# Side-chain changes in a nanobody against a DUF493 protein

The target was a DUF493 domain-containing protein from Desulfovibrionaceae.

Target sequence: MDESINKFKRVLEEHHEWPCEYTFKFIVPSKSLDELKSLLEGIAHSEKDSKTGKYTSVTATVTADCSDFILNFYQKAATIEGLISL

Starting nanobody: QVQLQESGGGLVQPGGSLRLSCAASGFTSMFTALSWVRQAPGEGREWVSGILNIGGYTDYADSVKGRFTIARDNVKNTLYLLMDSLKSDDTAVYYCAKNNDVTLRPTDGEVDSWGQGTQVTVSS

Co-folded model of the target and the binder:
Amino acid sequence: MDESINKFKRVLEEHHEWPCEYTFKFIVPSKSLDELKSLLEGIAHSEKDSKTGKYTSVTATVTADCSDFILNFYQKAATIEGLISL
Amino acid sequence: QVQLQESGGGLVQPGGSLRLSCAASGFTSMFTALSWVRQAPGEGREWVSGILNIGGYTDYADSVKGRFTIARDNVKNTLYLLMDSLKSDDTAVYYCAKNNDVTLRPTDGEVDSWGQGTQVTVSS
């Protein structure tokens, strides 16, 4: 088990009751935006392009039933090339 | 290797305000935390505030709650400390600190990288 993942799970449990509204924020290279949008299929989100157009900022709010849902989502997003979780 | 450089310190009157900046360079992982830690003359280091790299979670020492605000600009990779209602007790060298876990309130031994510090002096 990754010690950092377990520590972040503890942070989530300390700050939330379940279910909760959780807001994901990502920065993604514009070329990878479609891959992120596939992960967010069915999830309302907003997008803001960078000044240069090289990356896009994405904000998505979900109802998260448990901390593992949030952790799994971050793990899936992290597979997208060049994506930064905020 | 993360490099940290503080700026924005100075001399200010009681009740005044300052904004500290910490420029970070180098690699950081998703599960990192940034902190401000201060050291007054002749005293040990005192944790002031921390922020996680993801999720927007912050925490503050009781001595600064309501007066200080920690913020991060992840595009610029810059950490800020906005200090309002400054008191003489806030006089210290302020350090930016980073740890490679999600500990908001790290001990000195948990810190991976320290900046060189910036002096804040609140005149009495």
């Amino acid at each position: 088990m990754d010690e950092s993942i377990n520590k972040f799970k503890r942070v989530l449990e300390e700050h939330h009751e379940w279910p909760c509204e959780y807001t994901f924020k990502f920065i993604v290279p514009s070329k990878s935006l479609d891959e992120l949008k596939s992960l967010l299929e069915g999830i309302a989100h907003s997008e803001k392009d960078s000044k240069t157009g090289k990356y896009t900022s994405v904000t998505a709010t979900v109802t998260a039933d448990c901390s593992d849902f949030i952790l799994n989502f971050y793990q899936k997003a992290a597979t997208i090339e060049g994506l930064i979780s905020l | 290797q993360v490099q940290l450089q503080e700026s924005g310190g100075g001399l200010v009157q009681p009740g005044g305000s300052l904004r500290l900046s910490c420029a970070a360079s180098g690699f950081t992982s998703m599960f990192t935390a940034l902190s401000w830690v201060r050291q007054a003359p002749g005293e040990g280091r005192e944790w002031v505030s921390g922020i996680l790299n993801i999720g927007g979670y912050t925490d503050y020492a009781d001595s600064v709650k309501g007066r200080f605000t920690i913020a991060r600009d992840n595009v610029k990779n810059t950490l800020y400390l906005l200090m309002d209602s400054l008191k003489s007790d806030d006089t210290a060298v302020y350090y930016c600190a980073k740890n490679n876990d999600v500990t908001l309130r790290p001990t000195d031994g948990e810190v991976d990288s320290w900046g060189q510090g910036t002096q804040v002096t609140v005149s009495s």

All structures and binding effects here were computed, not measured.

## CDR1 and CDR2 around target F8

The first variant made the change F31→E in the starting nanobody, the initial reference. Binder F31 had rested against target S4, I5 and F8. The change produced far looser predicted binding. No reliable pose emerged, probably because a carboxylate is costly to bury against isoleucine and phenylalanine.

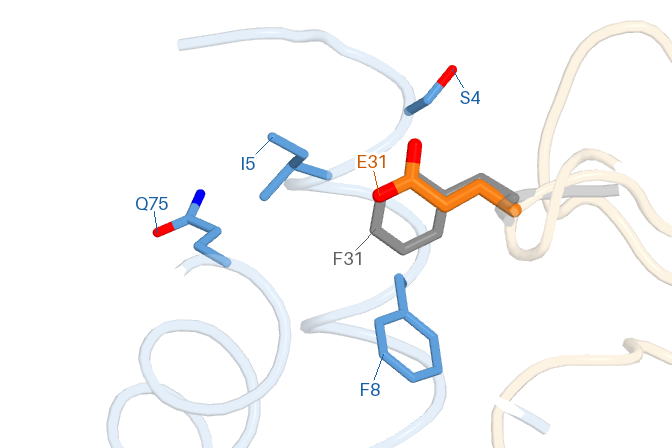
F31→E near target S4, I5, F8 and Q75, with the old side chain gray, the new one orange and target residues blue. Dashes in these pictures mark polar contacts in a single prediction; the text counts only contacts that most of the models share.

Consider I54→V with Y57→P. Binder I54 had touched target F8, Y74, S85 and L86, while Y57 had covered target F8, V11, L12 and H15 and hydrogen-bonded to H16. Predicted affinity fell sharply, and the placement became uncertain. Losing the broad ring was a plausible cause, though neither change was isolated.

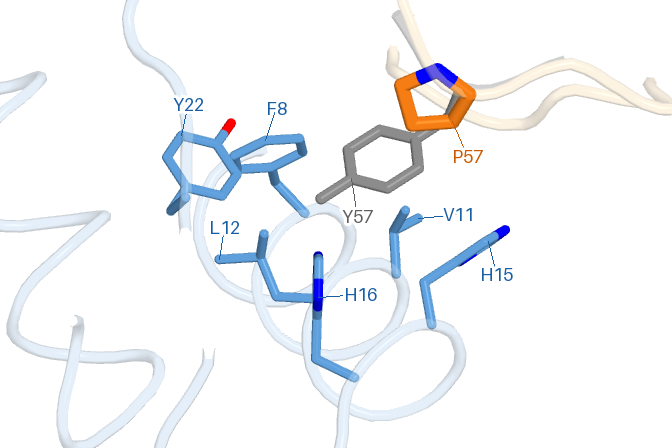
Y57→P, overlaid on the reference pose, with target F8, V11, L12, H15, H16 and Y22.

N53→W replaced a binder residue that only grazed target S85 and L86. The prediction put it behind the reference. With no dependable pose, contacts could not explain why.

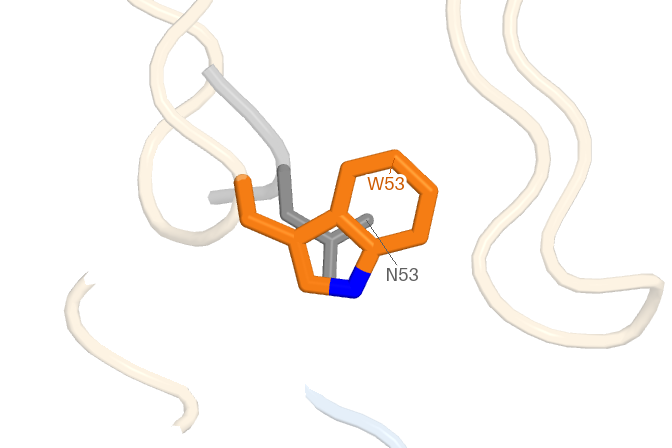
N53→W, with no target residue near enough to draw.

## CDR3 beside target K7, and the neighboring loops

V102→E altered a binder valine lying against target K7 and F8. Predicted affinity was compromised, and no clear pose formed. Glutamate might have paired with the lysine, but placing charge beside the phenylalanine probably cost more.

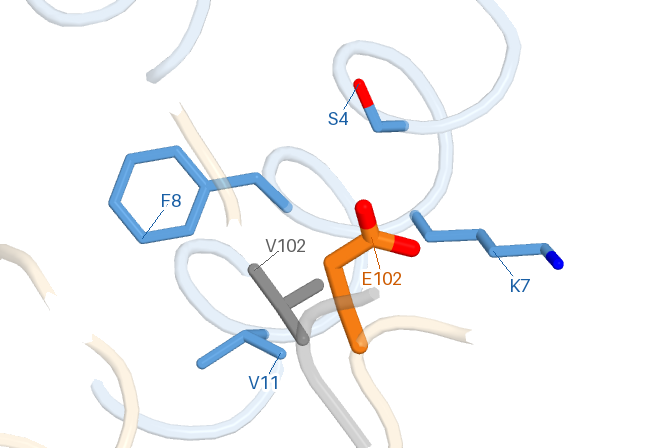
V102→E with target S4, K7, F8 and V11.

T103→I changed a binder residue that just brushed target K7. The computed expectation was roughly unchanged binding, so the reference stayed. Isoleucine hardly reached the lysine either, and contact shifts elsewhere brought no apparent net benefit.

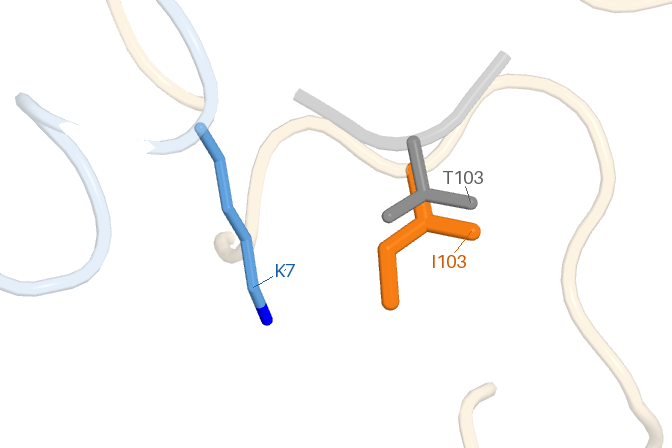
T103→I beside target K7.

F31→H came with G55→R. Binder F31 had contacted target S4, I5 and F8, and G55 had shared a backbone hydrogen bond with target L86. The pair produced much looser modelled binding, without a trustworthy pose. Histidine may have been too polar, or arginine may have disturbed the backbone pairing.

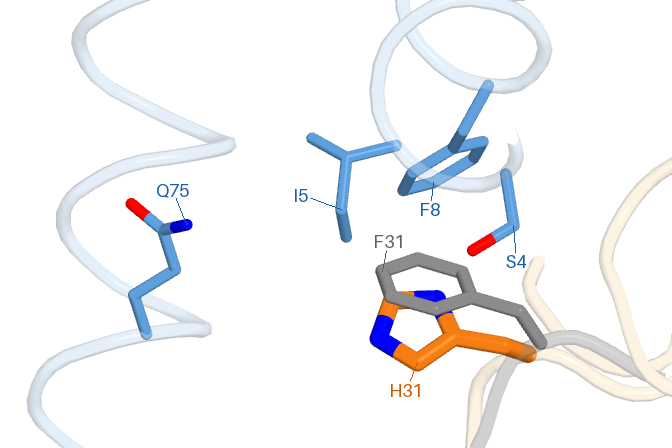
F31→H with target S4, I5, F8 and Q75.

Take T103→V, again at the fringe of target K7. Predicted affinity was neither appreciably raised nor lowered, and threonine was retained. Valine also only skimmed the lysine, suggesting that the threonine hydroxyl contributed little.

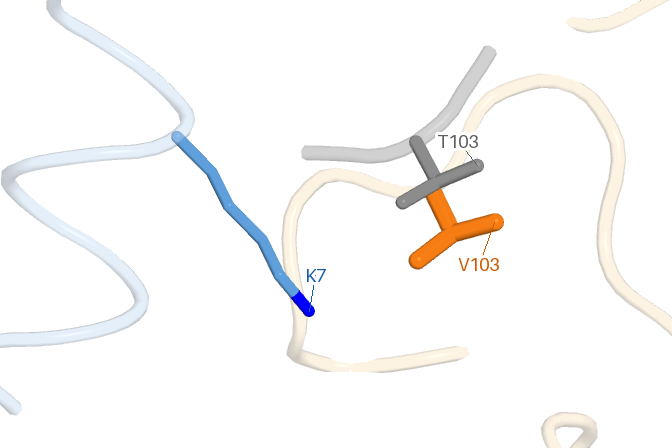
T103→V beside target K7.

I54→G with G55→F changed both the binder's contact with target F8, Y74, S85 and L86 and the glycine bonded to that leucine. The variant came out far behind in the prediction and could not be placed reliably. Removing isoleucine may have left a cavity, while phenylalanine may have strained the loop.

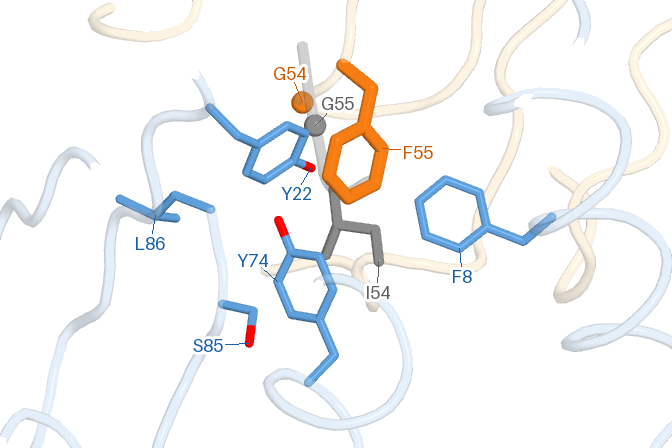
I54→G and G55→F with target F8, Y22, Y74, S85 and L86.

## Along the target's N-terminal helix

Y57→D replaced the binder ring that spanned target F8, V11, L12 and H15 and bonded to H16. Predicted affinity was severely compromised, with no settled pose. A short, charged side chain presumably could not cover this largely nonpolar stretch.

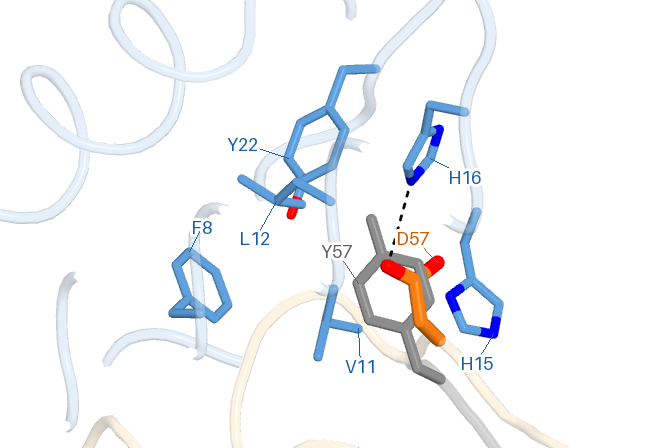
Y57→D with target F8, V11, L12, H15, H16 and Y22.

F31→W enlarged the binder ring facing target S4, I5 and F8. It was predicted to strengthen binding and became the reference. Tryptophan kept the same partners, while binder V102 gained target S4 and binder I54 lost target S85 and L86. The broader indole probably covered the start of the helix more fully.

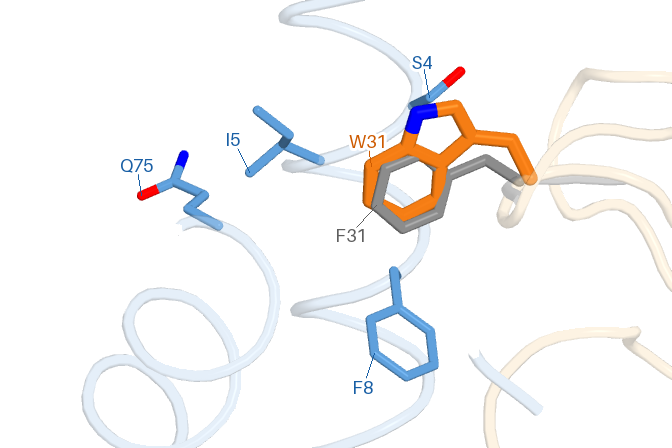
F31→W with target S4, I5, F8 and Q75.

V102→P changed the valine now touching target S4, K7 and F8. It produced far tighter predicted binding and was carried forward. Proline met the same residues, and binder I54 regained target S85 and L86. Its ring restricts the backbone, so it may have held CDR3 in a fitting shape while remaining nonpolar.

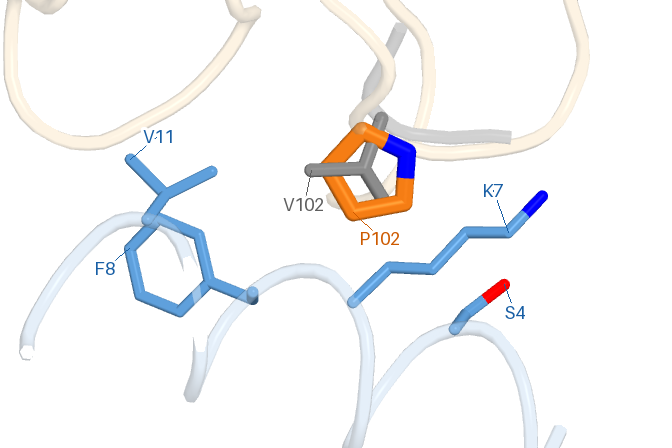
V102→P with target S4, K7, F8 and V11.

Consider A33→S with D101→Q. Binder A33 had no persistent target contact, and D101 had formed a salt bridge with target K7. Predicted affinity was raised, and both changes joined the reference. Binder Q101 lay against target E3, S4 and K7, hydrogen-bonding to the serine's backbone and side chain, while binder E110 took over the salt bridge. Glutamine likely suited a spot near acidic target E3, although S33, still without steady contact, could have helped indirectly.

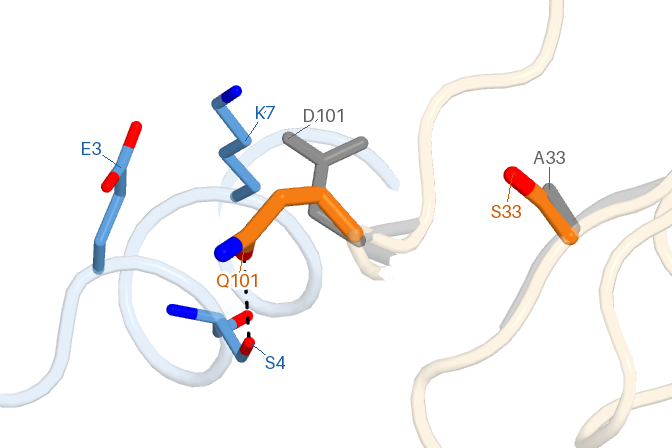
D101→Q and A33→S with target E3, S4 and K7.

W31→N with P102→S altered two binder residues on target S4 and F8, the first also touching I5 and the second K7. The prediction placed this variant far behind the reference, with no credible pose. Small polar groups probably covered the helix poorly, but their separate effects were unresolved.

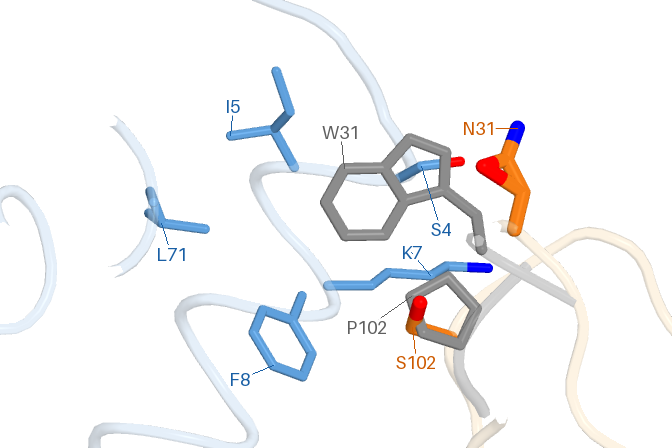
W31→N and P102→S, overlaid on the reference pose, with target S4, I5, K7, F8 and L71.

## Between the target's helix and its C-terminus

W31→F with I54→V trimmed the binder ring on target S4, I5 and F8 and the side chain on target F8, Y74, S85 and L86. Predicted affinity was compromised. Both positions kept their partners, so the smaller residues may simply have fitted less snugly, consistent with the earlier preference for tryptophan.

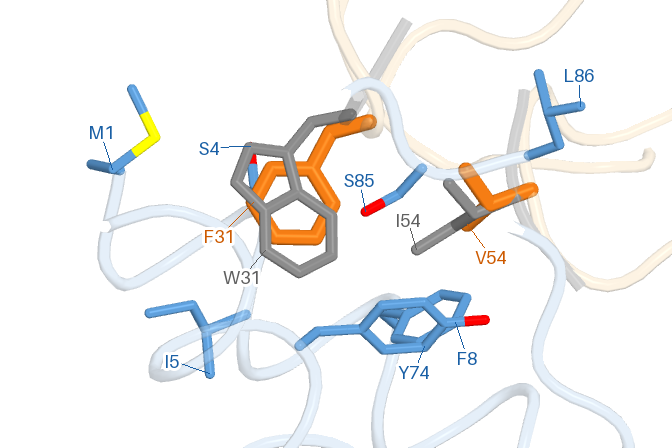
W31→F and I54→V with target M1, S4, I5, F8, Y74, S85 and L86.

N53→I came with Y57→F. Binder N53 had skirted target S85 and L86, and Y57 had lain along the helix, bonded to target H16. The pair was predicted to weaken binding. Binder I53 remained marginal, while F57 kept the helix contacts and touched target H16 and Y22 but lacked the hydrogen bond. The missing hydroxyl may have mattered, as may replacing N53.

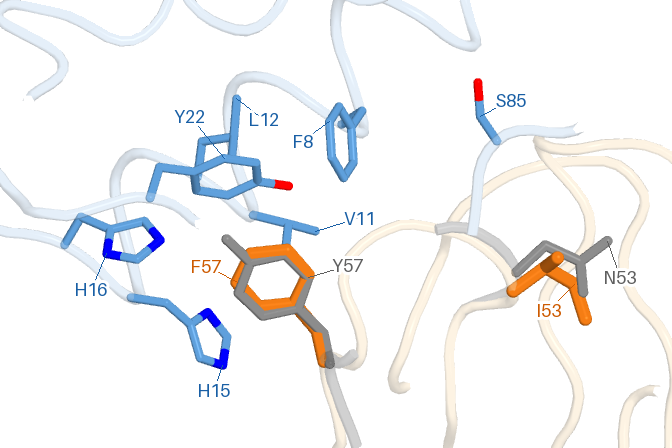
Y57→F and N53→I with target F8, V11, L12, H15, H16, Y22 and S85.

P102→V restored valine where proline had met target S4, K7 and F8. It produced much looser computed binding. Valine kept those partners, but binder L52 lost target F8 and binder I54 lost target S85 and L86. New contacts from binder M30 and N74 evidently did not compensate, supporting the idea that proline helped seat the whole nanobody.

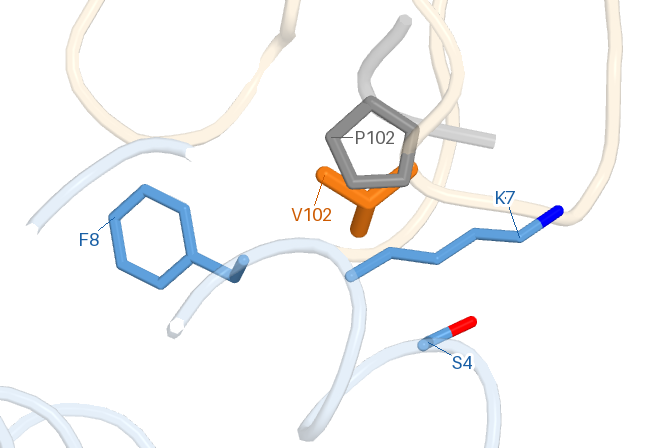
P102→V with target S4, K7 and F8.

Take I54→V with P102→V, at binder positions linking target F8 to Y74, S85 and L86 on one side and to S4 and K7 on the other. Predicted affinity was greatly lowered. Binder V54 lost target S85 and L86, binder V102 lost target K7, and binder G55 lost its backbone bond. Binder W31 gained target Y74 and Q75, suggesting a shifted fit. Removing proline alone had already been very costly, so the share owed to V54 was unclear.

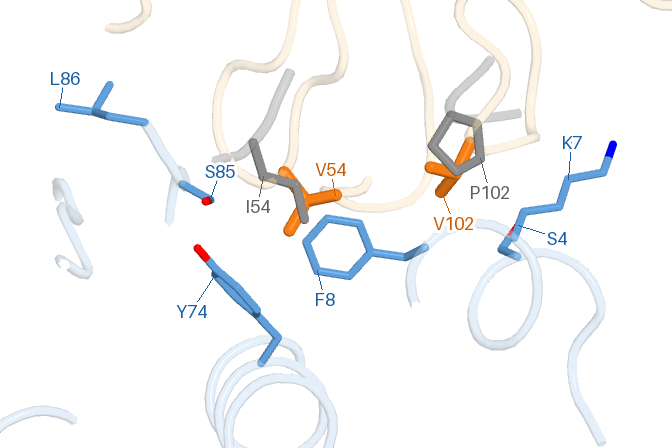
I54→V and P102→V with target S4, K7, F8, Y74, S85 and L86.

W31→H with I54→V changed the binder's contacts with target S4, I5 and F8 and with target F8, Y74, S85 and L86, respectively. The modelled variant finished far behind the reference. Valine kept its partners, but histidine lost target F8, which binder M30 now touched. Phenylalanine had cost less alongside the same valine, pointing to histidine's smaller, more polar ring as a liability.

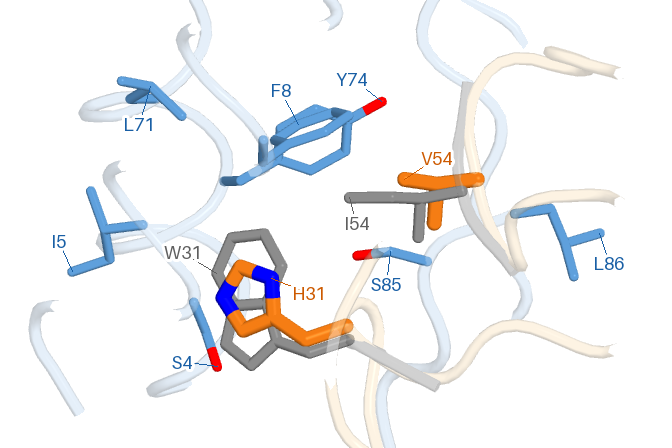
W31→H and I54→V with target S4, I5, F8, L71, Y74, S85 and L86.

Q101→D with P102→V replaced the glutamine on target E3, S4 and K7 and the proline on target S4, K7 and F8. Predicted affinity was heavily compromised. Aspartate took the salt bridge back from binder E110, but lacked the bonds to target S4 and sat near like-charged E3. Valine kept proline's partners, yet binder I54 again lost target S85 and L86. Repulsion may have contributed, though losing proline could have sufficed.

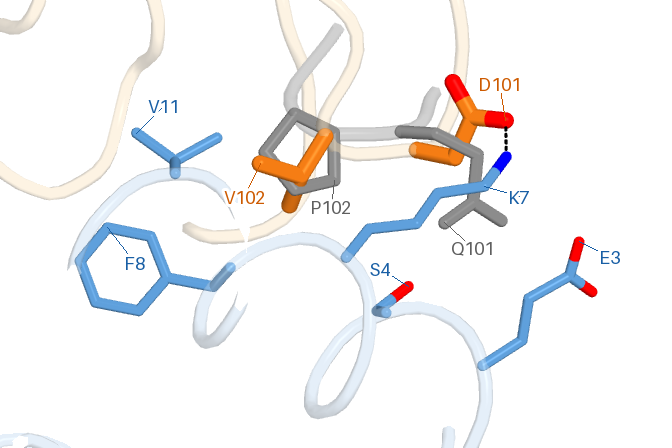
Q101→D and P102→V with target E3, S4, K7, F8 and V11.

## The whole interface

The best design carried F31→W, A33→S, D101→Q and V102→P. It was predicted to bind far better than the start, with a confidently modelled interface.

Final sequence: QVQLQESGGGLVQPGGSLRLSCAASGFTSMWTSLSWVRQAPGEGREWVSGILNIGGYTDYADSVKGRFTIARDNVKNTLYLLMDSLKSDDTAVYYCAKNNQPTLRPTDGEVDSWGQGTQVTVSS

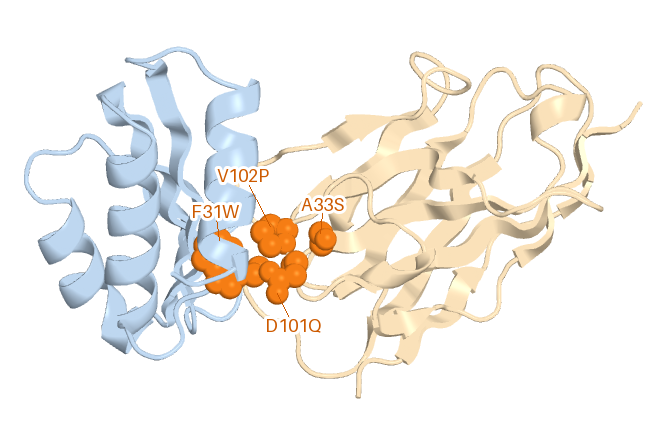
The final complex, with the target pale blue, the binder pale orange and side chains differing from the start as orange spheres.

The predictions favored surrounding target F8 with nonpolar surface from binder W31, L52, I54, Y57 and P102. The clearest preferences were a large aromatic at 31 and proline at 102. Tyrosine at 57 offered both helix coverage and a hydrogen bond to target H16. Binder I54 and G55 held the target's C-terminus, although they were only changed in pairs of substitutions.

At the polar edge, the favored arrangement had binder Q101 bonding to target S4 and binder E110 pairing with target K7, with the contribution of binder S33 unresolved. Position 103 accepted valine or isoleucine without benefit. The predictions argued against acidic residues at 31, 57 or 102, small polar replacements around target F8, and tryptophan at 53.